# Designing a minibinder for a condensin subunit 1 C-terminal domain-containing protein

The target was a condensin complex subunit 1 C-terminal domain-containing protein from Bilateria.

Target sequence: METWMDGVPLEGKESVCKAEVVPIFVQLLEDEDAEVRANAAGALMFTTITTQGKYAALHSGAIPKLLALVKDSHSKVRLNCIKALTTLSETPEGRKVLLPDVNLIQECLSDSNEAVSRAAAIAVQVIQWKP

Starting binder: SAARELVRIAKKFARNAKSSKSRKLALATLFIMVYAISYMDDDEREKYLRRIAKIFETATSEEDAMRRLKELMRELR

In silico complex, binder last:
Amino acid sequence: METWMDGVPLEGKESVCKAEVVPIFVQLLEDEDAEVRANAAGALMFTTITTQGKYAALHSGAIPKLLALVKDSHSKVRLNCIKALTTLSETPEGRKVLLPDVNLIQECLSDSNEAVSRAAAIAVQVIQWKP
Amino acid sequence: SAARELVRIAKKFARNAKSSKSRKLALATLFIMVYAISYMDDDEREKYLRRIAKIFETATSEEDAMRRLKELMRELR
């Protein structure tokens, strides 16, 4: 047991732990408490900075749940969800999933919160990026 | 390893949490663990995981545990 762990690269250990935890962050996006939703989106935004975190979130079905929250009544929820969607759109897989619904993010360009509006502008650019 | 045992314990706590305070605590705990696993070397990671375990062992309430976890989160930047 411990012997196989001695030979496992750090990247492999990180991927397994993220595969176990990221689904819980995704589940908490549907929480009744806005602070929980905002913090779950923030945790996803942070964990999806890395390639491994991006794919853990994609495999957990994060994109549809984050999209459902871009019009949340609380600006911090909207902001963190848009930023998490942006990091996921840095992958071809994320862009493919998000592009059909980019209009939902485009609607956030007129968000009353200036930080949300600016984040939406960046998200649209990343989602529509063609290599 | 100690990291995987703490993740299992935290996941159980998160699944059983019935109040928003308990869910916020579970979320903070899991975030610190993922951060430690992602960015810390083995020695520093073990130190932080032991600090988390100590908080839950010695906390007088969920509010006390959350306050002490927030202090750890401030160290992470």
């Amino acid at each position: 047991m411990e012997t196989w762990m001695d030979g496992v690269p750090l990247e492999g250990k990180e991927s397994v732990c993220k595969a176990e935890v990221v689904p819980i962050f995704v589940q908490l996006l549907e929480d009744e408490d806005a602070e929980v939703r905002a913090n779950a989106a923030g945790a996803l935004m942070f964990t999806t900075i890395t390639t491994q975190g991006k794919y853990a979130a994609l495999h957990s079905g994060a994109i549809p749940k984050l999209l459902a929250l871009v019009k949340d009544s609380h600006s911090k929820v909207r902001l963190n969800c848009i930023k998490a969607l942006t990091t996921l759109s840095e992958t071809p897989e994320g862009r493919k999933v998000l592009l059909p619904d980019v209009n939902l993010i485009q609607e956030c360009l007129s968000d009353s919160n200036e930080a949300v509006s600016r984040a939406a502008a960046i998200a649209v650019q990343v989602i529509q990026w063609k290599p | 390893s100690a990291a995987r045992e703490l993740v299992r314990i935290a996941k159980k706590f998160a699944r059983n949490a019935k109040s928003s305070k308990s869910r916020k605590l579970a979320l903070a705990t899991l975030f610190i663990m993922v951060y430690a696993i992602s960015y810390m070397d083995d020695d520093e990671r073990e130190k932080y995981l032991r600090r988390i375990a100590k908080i839950f062992e010695t906390a007088t309430s969920e509010e006390d545990a959350m306050r002490r976890l927030k202090e750890l989160m401030r160290e992470l930047r």

All structures and effects on binding described here were computed, and none has been tested experimentally.

## The binding face of helix 2

Step 1 changed the binder's lysine 24 to arginine and valine 34 to alanine, and scored far below the starting design. Lys24 had formed salt bridges with the target's Asp33 and Glu35, while Val34 had packed against its Lys18 and Val21. Arginine kept the charge and alanine gave up packing surface, but without a reliable pose neither could be singled out.

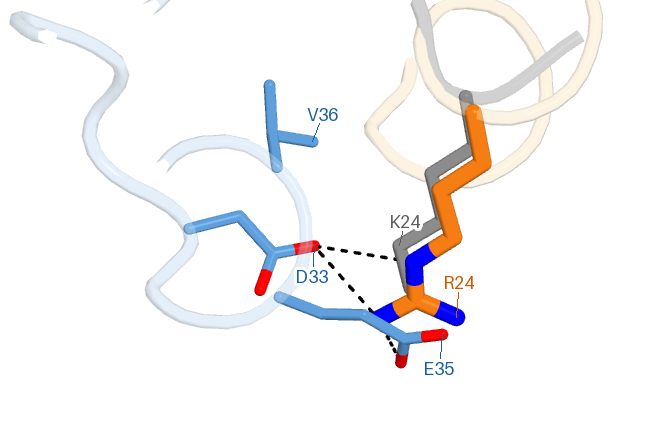
Binder lysine 24 to arginine near target Asp33, Glu35 and Val36, with the old side chain gray, the new one orange and target residues blue. In every panel, a dashed line is a polar contact in that particular model; a bond that most other predictions lack is treated as absent in the text.

Step 2, valine 7 to aspartate with phenylalanine 31 to leucine, was predicted to diminish binding. No dependable pose emerged. Aspartate may have been repelled by the target's Glu20, which Val7 had grazed, and leucine lacked the flat ring that had rested on target Ala43 and Phe46.

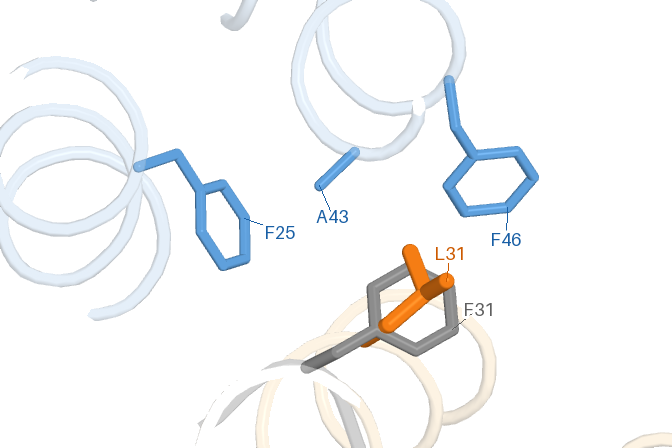
Binder phenylalanine 31 to leucine near target Phe25, Ala43 and Phe46.

## The target's acidic patches

Step 3 combined arginine 4 to tyrosine, serine 20 to valine and arginine 23 to histidine, and was computed to be highly unfavorable. The original residues had made salt bridges or hydrogen bonds with the target's Glu20, Asp33 and the Asp31–Glu32 pair, respectively. Stripping partners from these carboxylates probably explained why the binder could no longer be placed reliably.

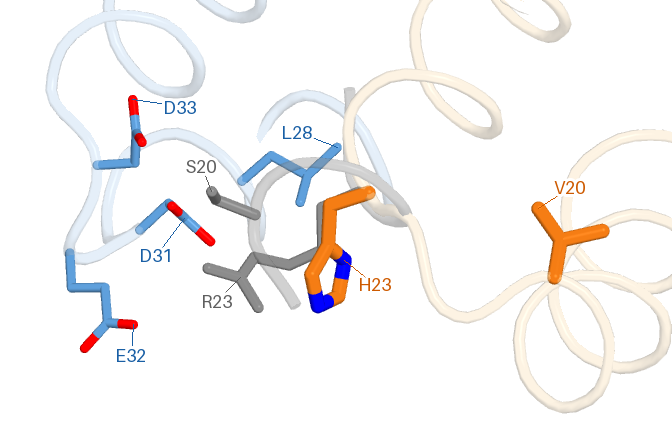
Binder arginine 23 to histidine and serine 20 to valine, overlaid on the earlier pose near target Leu28, Asp31, Glu32 and Asp33.

In step 4, lysine 24 to leucine, leucine 25 to valine and arginine 77 to glutamine together scored above the start, and this design became the incumbent. Leu24 gave up the salt bridges but still packed on the target's Glu35 and Val36, suggesting that nonpolar contact sufficed there. Binder positions 25 and 77 made no lasting target contact, though indirect contributions remained possible.

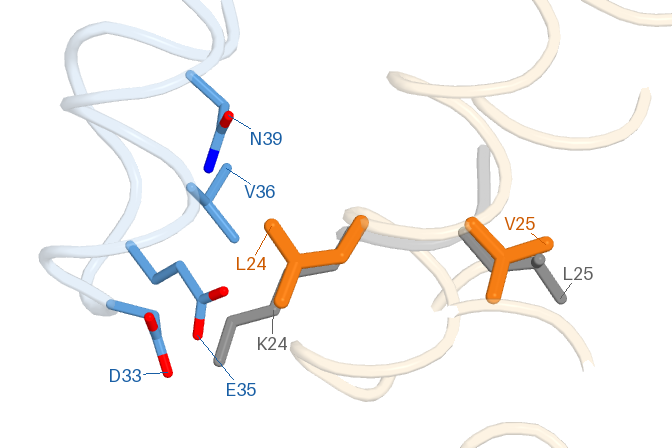
Binder lysine 24 to leucine and leucine 25 to valine, with target Asp33, Glu35, Val36 and Asn39.

Step 5 introduced serine 1 to glutamine, arginine 23 to leucine and serine 38 to alanine, which were predicted to be severely damaging. The pose became uncertain. Leucine could not reproduce Arg23's salt bridges to the target's Asp31 and Glu32, and alanine lacked the hydroxyl that had bonded to its Glu14.

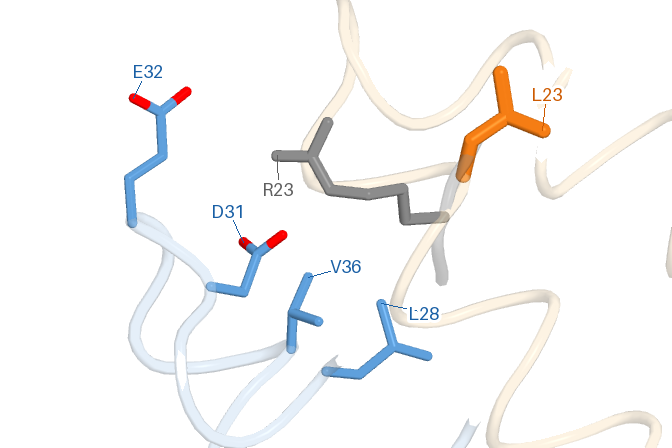
Binder arginine 23 to leucine, overlaid on the earlier pose near target Leu28, Asp31, Glu32 and Val36.

With arginine 23 to glutamate, aspartate 42 to glutamate and arginine 45 to serine, step 6 scored far below the incumbent and gave no trustworthy pose. Of these binder positions, only 23 had steadily touched the target. Reversing its charge beside the target's Asp31 and Glu32 probably turned attraction into repulsion.

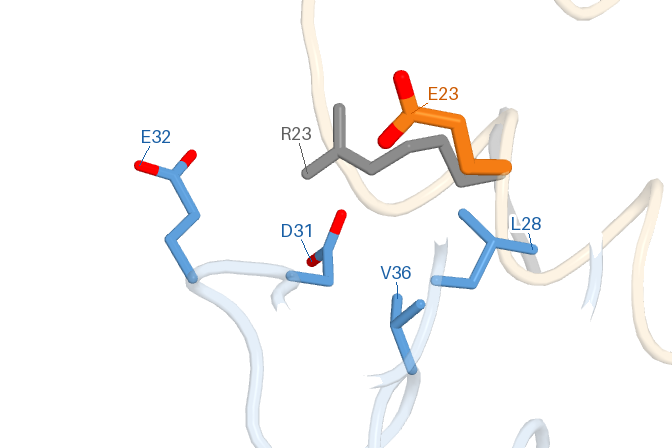
Binder arginine 23 to glutamate, overlaid on the earlier pose near target Leu28, Asp31, Glu32 and Val36.

## The middle of the interface

Step 7 changed alanine 2 to valine, leucine 27 to tyrosine and leucine 30 to methionine, and the modelled interface deteriorated sharply. Binder Leu27 had nestled among the target's Phe25, Leu28, Asn39 and Ala40, with Leu30 against its Val21, Ile24 and Phe25. Reshaping both probably spoiled this largely hydrophobic fit, although the pose was too uncertain to show how.

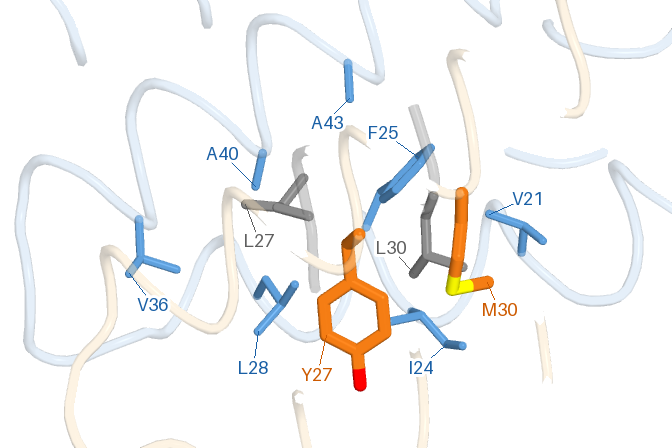
Binder leucine 27 to tyrosine and leucine 30 to methionine, overlaid on the earlier pose near target Val21, Ile24, Phe25, Leu28 and Ala40.

Leucine 27 to tryptophan and aspartate 42 to phenylalanine, in step 8, were predicted to diminish binding greatly. Again no reliable pose was found. Binder position 42 had made no steady target contact, so the likelier cause was an indole ring too bulky for leucine's pocket.

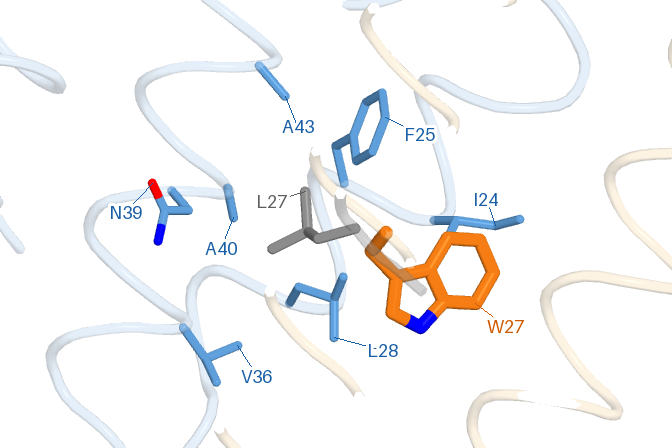
Binder leucine 27 to tryptophan among target Phe25, Leu28, Asn39 and Ala40.

Step 9 brought valine 7 to leucine, lysine 11 to tyrosine and leucine 27 to tyrosine, and was computed to be very unfavorable. The binder's Val7 and Lys11 had only brushed target Glu20. As in step 7, the pose was unresolved, casting suspicion on the shared Tyr27.

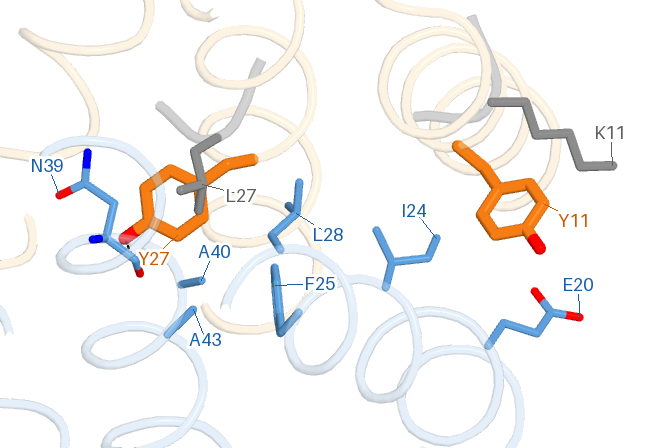
Binder leucine 27 to tyrosine and lysine 11 to tyrosine near target Glu20, Ile24, Phe25 and Leu28.

In step 10, leucine 6 to isoleucine, leucine 27 to lysine and valine 34 to isoleucine scored well below the incumbent, leaving no credible pose. Burying Lys27's charge among the target's nonpolar side chains would have been costly. The extra bulk of Ile34, where valine had met target Val21, might also have mattered.

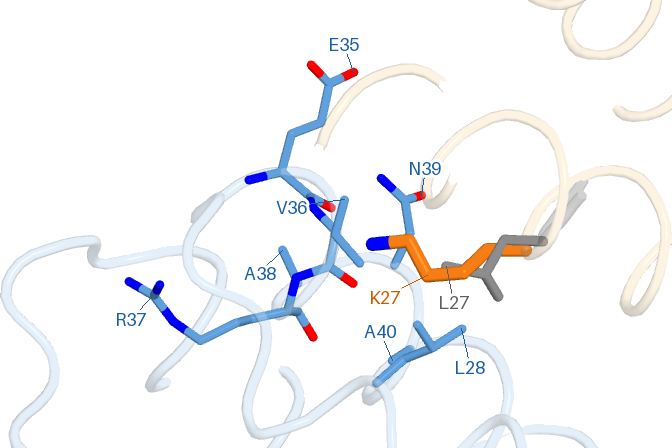
Binder leucine 27 to lysine, overlaid on the earlier pose near target Leu28, Val36, Asn39 and Ala40.

Step 11, leucine 27 to threonine with arginine 45 to glutamine, was predicted to be strongly damaging. Here the contacts could be read: Thr27 still reached the target's Phe25 and Asn39 but lost Leu28 and Ala40, suggesting an underfilled pocket. New contacts, including a hydrogen bond from binder Gln45 to target Lys13, evidently did not compensate.

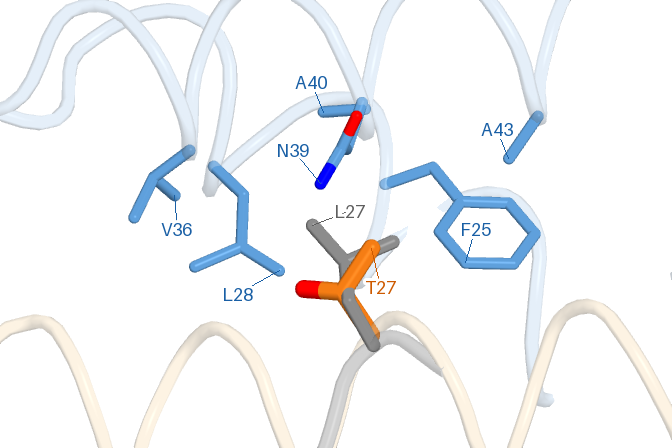
Binder leucine 27 to threonine among target Phe25, Leu28, Asn39 and Ala40.

## Around the target's Phe46 and Thr47

Step 12 changed valine 7 to isoleucine, phenylalanine 31 to histidine and valine 34 to asparagine; the modelled interface improved, and all three were carried forward. His31 preserved ring packing on the target's Ala43 and Phe46. Asn34 kept target Val21, added Cys17 and hydrogen-bonded to Thr47, a bond valine's side chain could not make. Binder Ser38 switched its hydrogen bond from target Glu14 to Lys18, while Ile7 still only skimmed target Glu20. The Thr47 bond was a plausible source of the gain, but was never isolated.

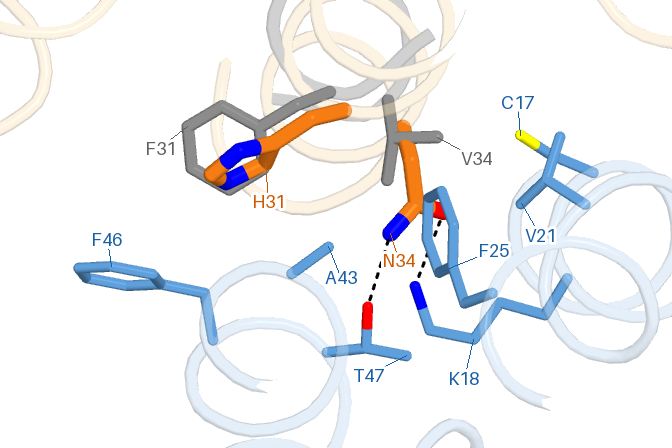
Binder valine 34 to asparagine and phenylalanine 31 to histidine near target Cys17, Val21, Ala43, Phe46 and Thr47.

## Helix 3 and the rim of the interface

Aspartate 43 to glycine and leucine 49 to alanine, in step 13, were predicted to boost binding and produced the next incumbent. Neither helix 3 position held a steady target contact, before or after. The pose shifted: binder Leu30 gained packing on target Val21 and Asn34 on target Phe25, while other contacts lapsed, including binder Lys70's salt bridge to target Glu35. The contacts did not reveal how these replacements moved the binder.

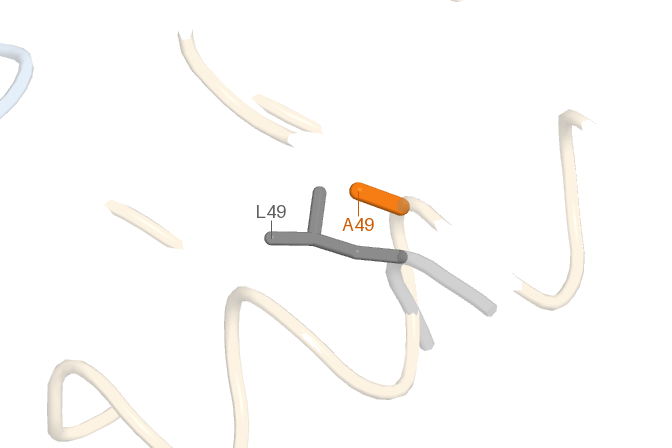
Binder leucine 49 to alanine, with the old binder overlaid on the new pose and no target residue close enough to draw.

Step 14 paired serine 1 to aspartate with glutamate 46 to arginine and was computed to be unfavorable. Binder position 1 lost its backbone hydrogen bond to target Gly12, perhaps because aspartate suited that acidic loop poorly. Arg46 made no steady target contact, and in the shifted pose binder Asn34 left target Phe25.

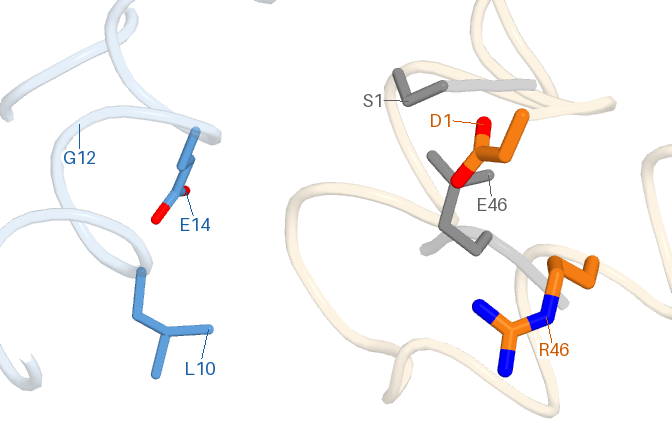
Binder serine 1 to aspartate and glutamate 46 to arginine, with target Leu10, Gly12 and Glu14.

Step 15 made isoleucine 37 to leucine, serine 38 to aspartate and glutamate 46 to arginine, and scored far below the incumbent. Ile37 had covered the target's Val16, Cys17 and Lys18, whereas leucine reached only Cys17. Asp38 formed a salt bridge with target Lys18, but the pose moved, separating binder Asn34 from target Phe25 and binder Tyr39 from target Thr50. Lost packing seemingly outweighed the charge pair.

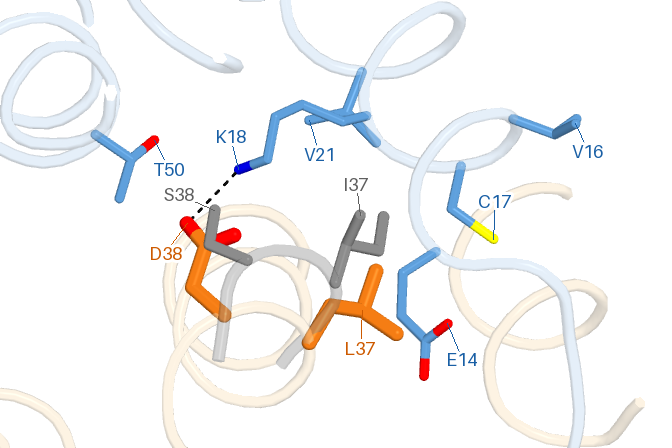
Binder isoleucine 37 to leucine and serine 38 to aspartate near target Val16, Cys17, Lys18 and Thr50.

## The target's Leu28 and its N-terminal segment

In step 16, alanine 26 to valine, leucine 27 to phenylalanine and glutamate 62 to aspartate were predicted to be highly damaging. Binder Ala26 had packed on target Trp4, and Glu62 on target Met1. The variant could not be placed with confidence, consistent with another ring misfitting at position 27, though valine might also have crowded Trp4.

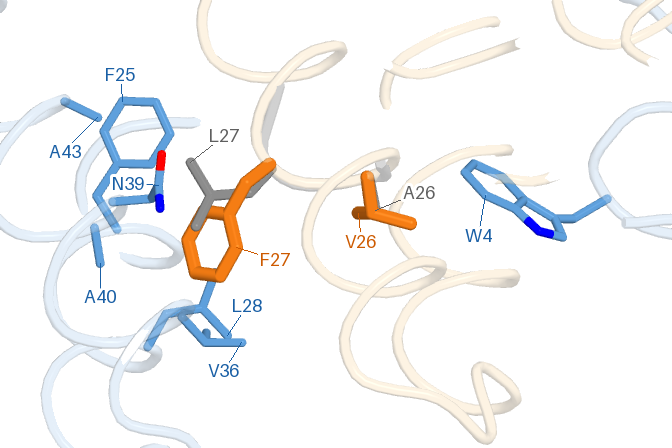
Binder leucine 27 to phenylalanine and alanine 26 to valine, overlaid on the earlier pose near target Trp4, Phe25, Leu28 and Ala40.

With alanine 14 to histidine and tyrosine 48 to valine in step 17, the modelled interface deteriorated. His14 packed on the target's Ile24 and Leu28, which alanine had hardly reached, but the pose shifted and binder Arg15 lost target Ile24. The ring may have acted as a wedge. Binder position 48 made no sustained target contact.

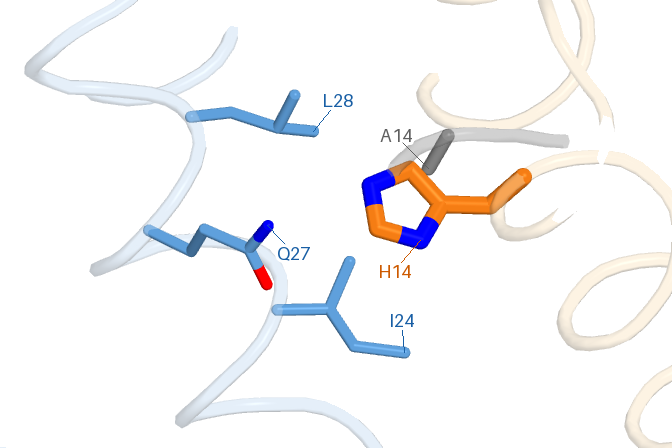
Binder alanine 14 to histidine beside target Ile24, Gln27 and Leu28.

Step 18 combined serine 1 to alanine, leucine 27 to isoleucine and phenylalanine 56 to isoleucine, and was predicted to diminish binding substantially. Ile27 gained target Phe25 but lost Ala40, suggesting that even branching mattered. Ala1 lost the bond to target Gly12, and Ile56 kept target Trp4 but not Met5. Binder Asn34's bond to target Thr47 also disappeared, so the damage could have had several sources.

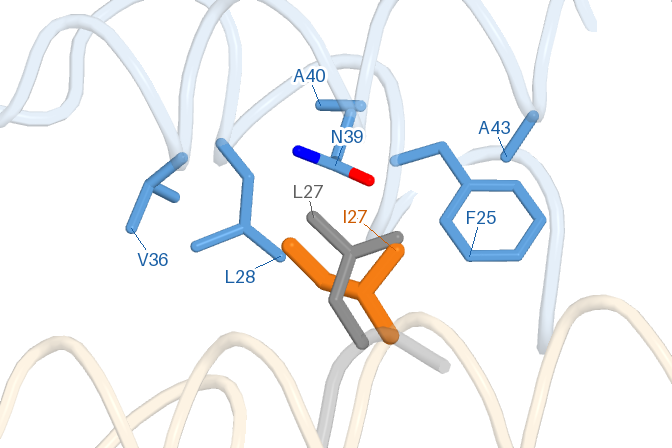
Binder leucine 27 to isoleucine among target Phe25, Leu28, Asn39 and Ala40.

Step 19, alanine 14 to histidine with serine 38 to aspartate, scored below the incumbent. His14 again packed on target Ile24 and Leu28 while binder Arg15 lost its contact, supporting the wedge interpretation. Asp38 paired with target Lys18 and touched Thr50, but binder Tyr39 left Thr50, as in step 15.

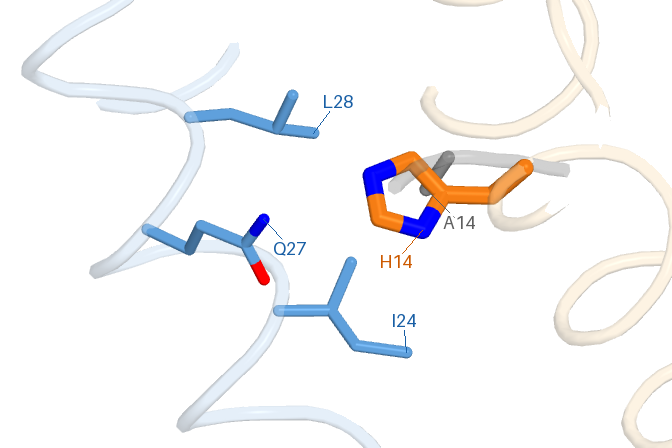
Binder alanine 14 to histidine, with target Ile24, Gln27 and Leu28.

## The whole interface

The best design came from step 13 and carried the replacements of steps 4, 12 and 13. It scored far above the start, with a confidently modelled interface.

Final binder: SAARELIRIAKKFARNAKSSKSRLVALATLHIMNYAISYMDDGEREKYARRIAKIFETATSEEDAMRRLKELMRELQ

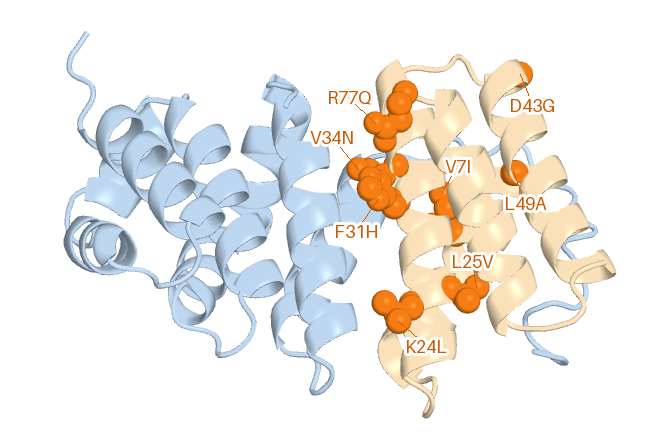
The final complex, with the target pale blue, the binder pale orange and side chains that differ from the start as orange spheres.

The predictions favored an interface centered on binder helix 2, though no replacement was tested alone. Leucine at position 27 was the clearest preference: every variant with an aromatic, charged or beta-branched residue there scored far lower. Around it, the models favored Leu24 against target Val36, Leu30 against target Val21, Ile24 and Phe25, a flat ring at 31 against target Phe46, and Ile37 along target Val16 to Lys18. In the final model, binder Ala26 and Phe56 also helped enclose target Trp4.

At the polar edges, the predictions favored Arg23 facing target Asp31 and Glu32, with Ser20 bonding to target Asp33 and Arg4 paired with target Glu14 and Glu20. They also favored Asn34 bonding to target Thr47, Ser38 to target Lys18, and Ser1 to the target's Gly12 backbone. They argued against acidic side chains beside the target's carboxylates, histidine in place of the small Ala14, and new contacts gained at the expense of existing packing.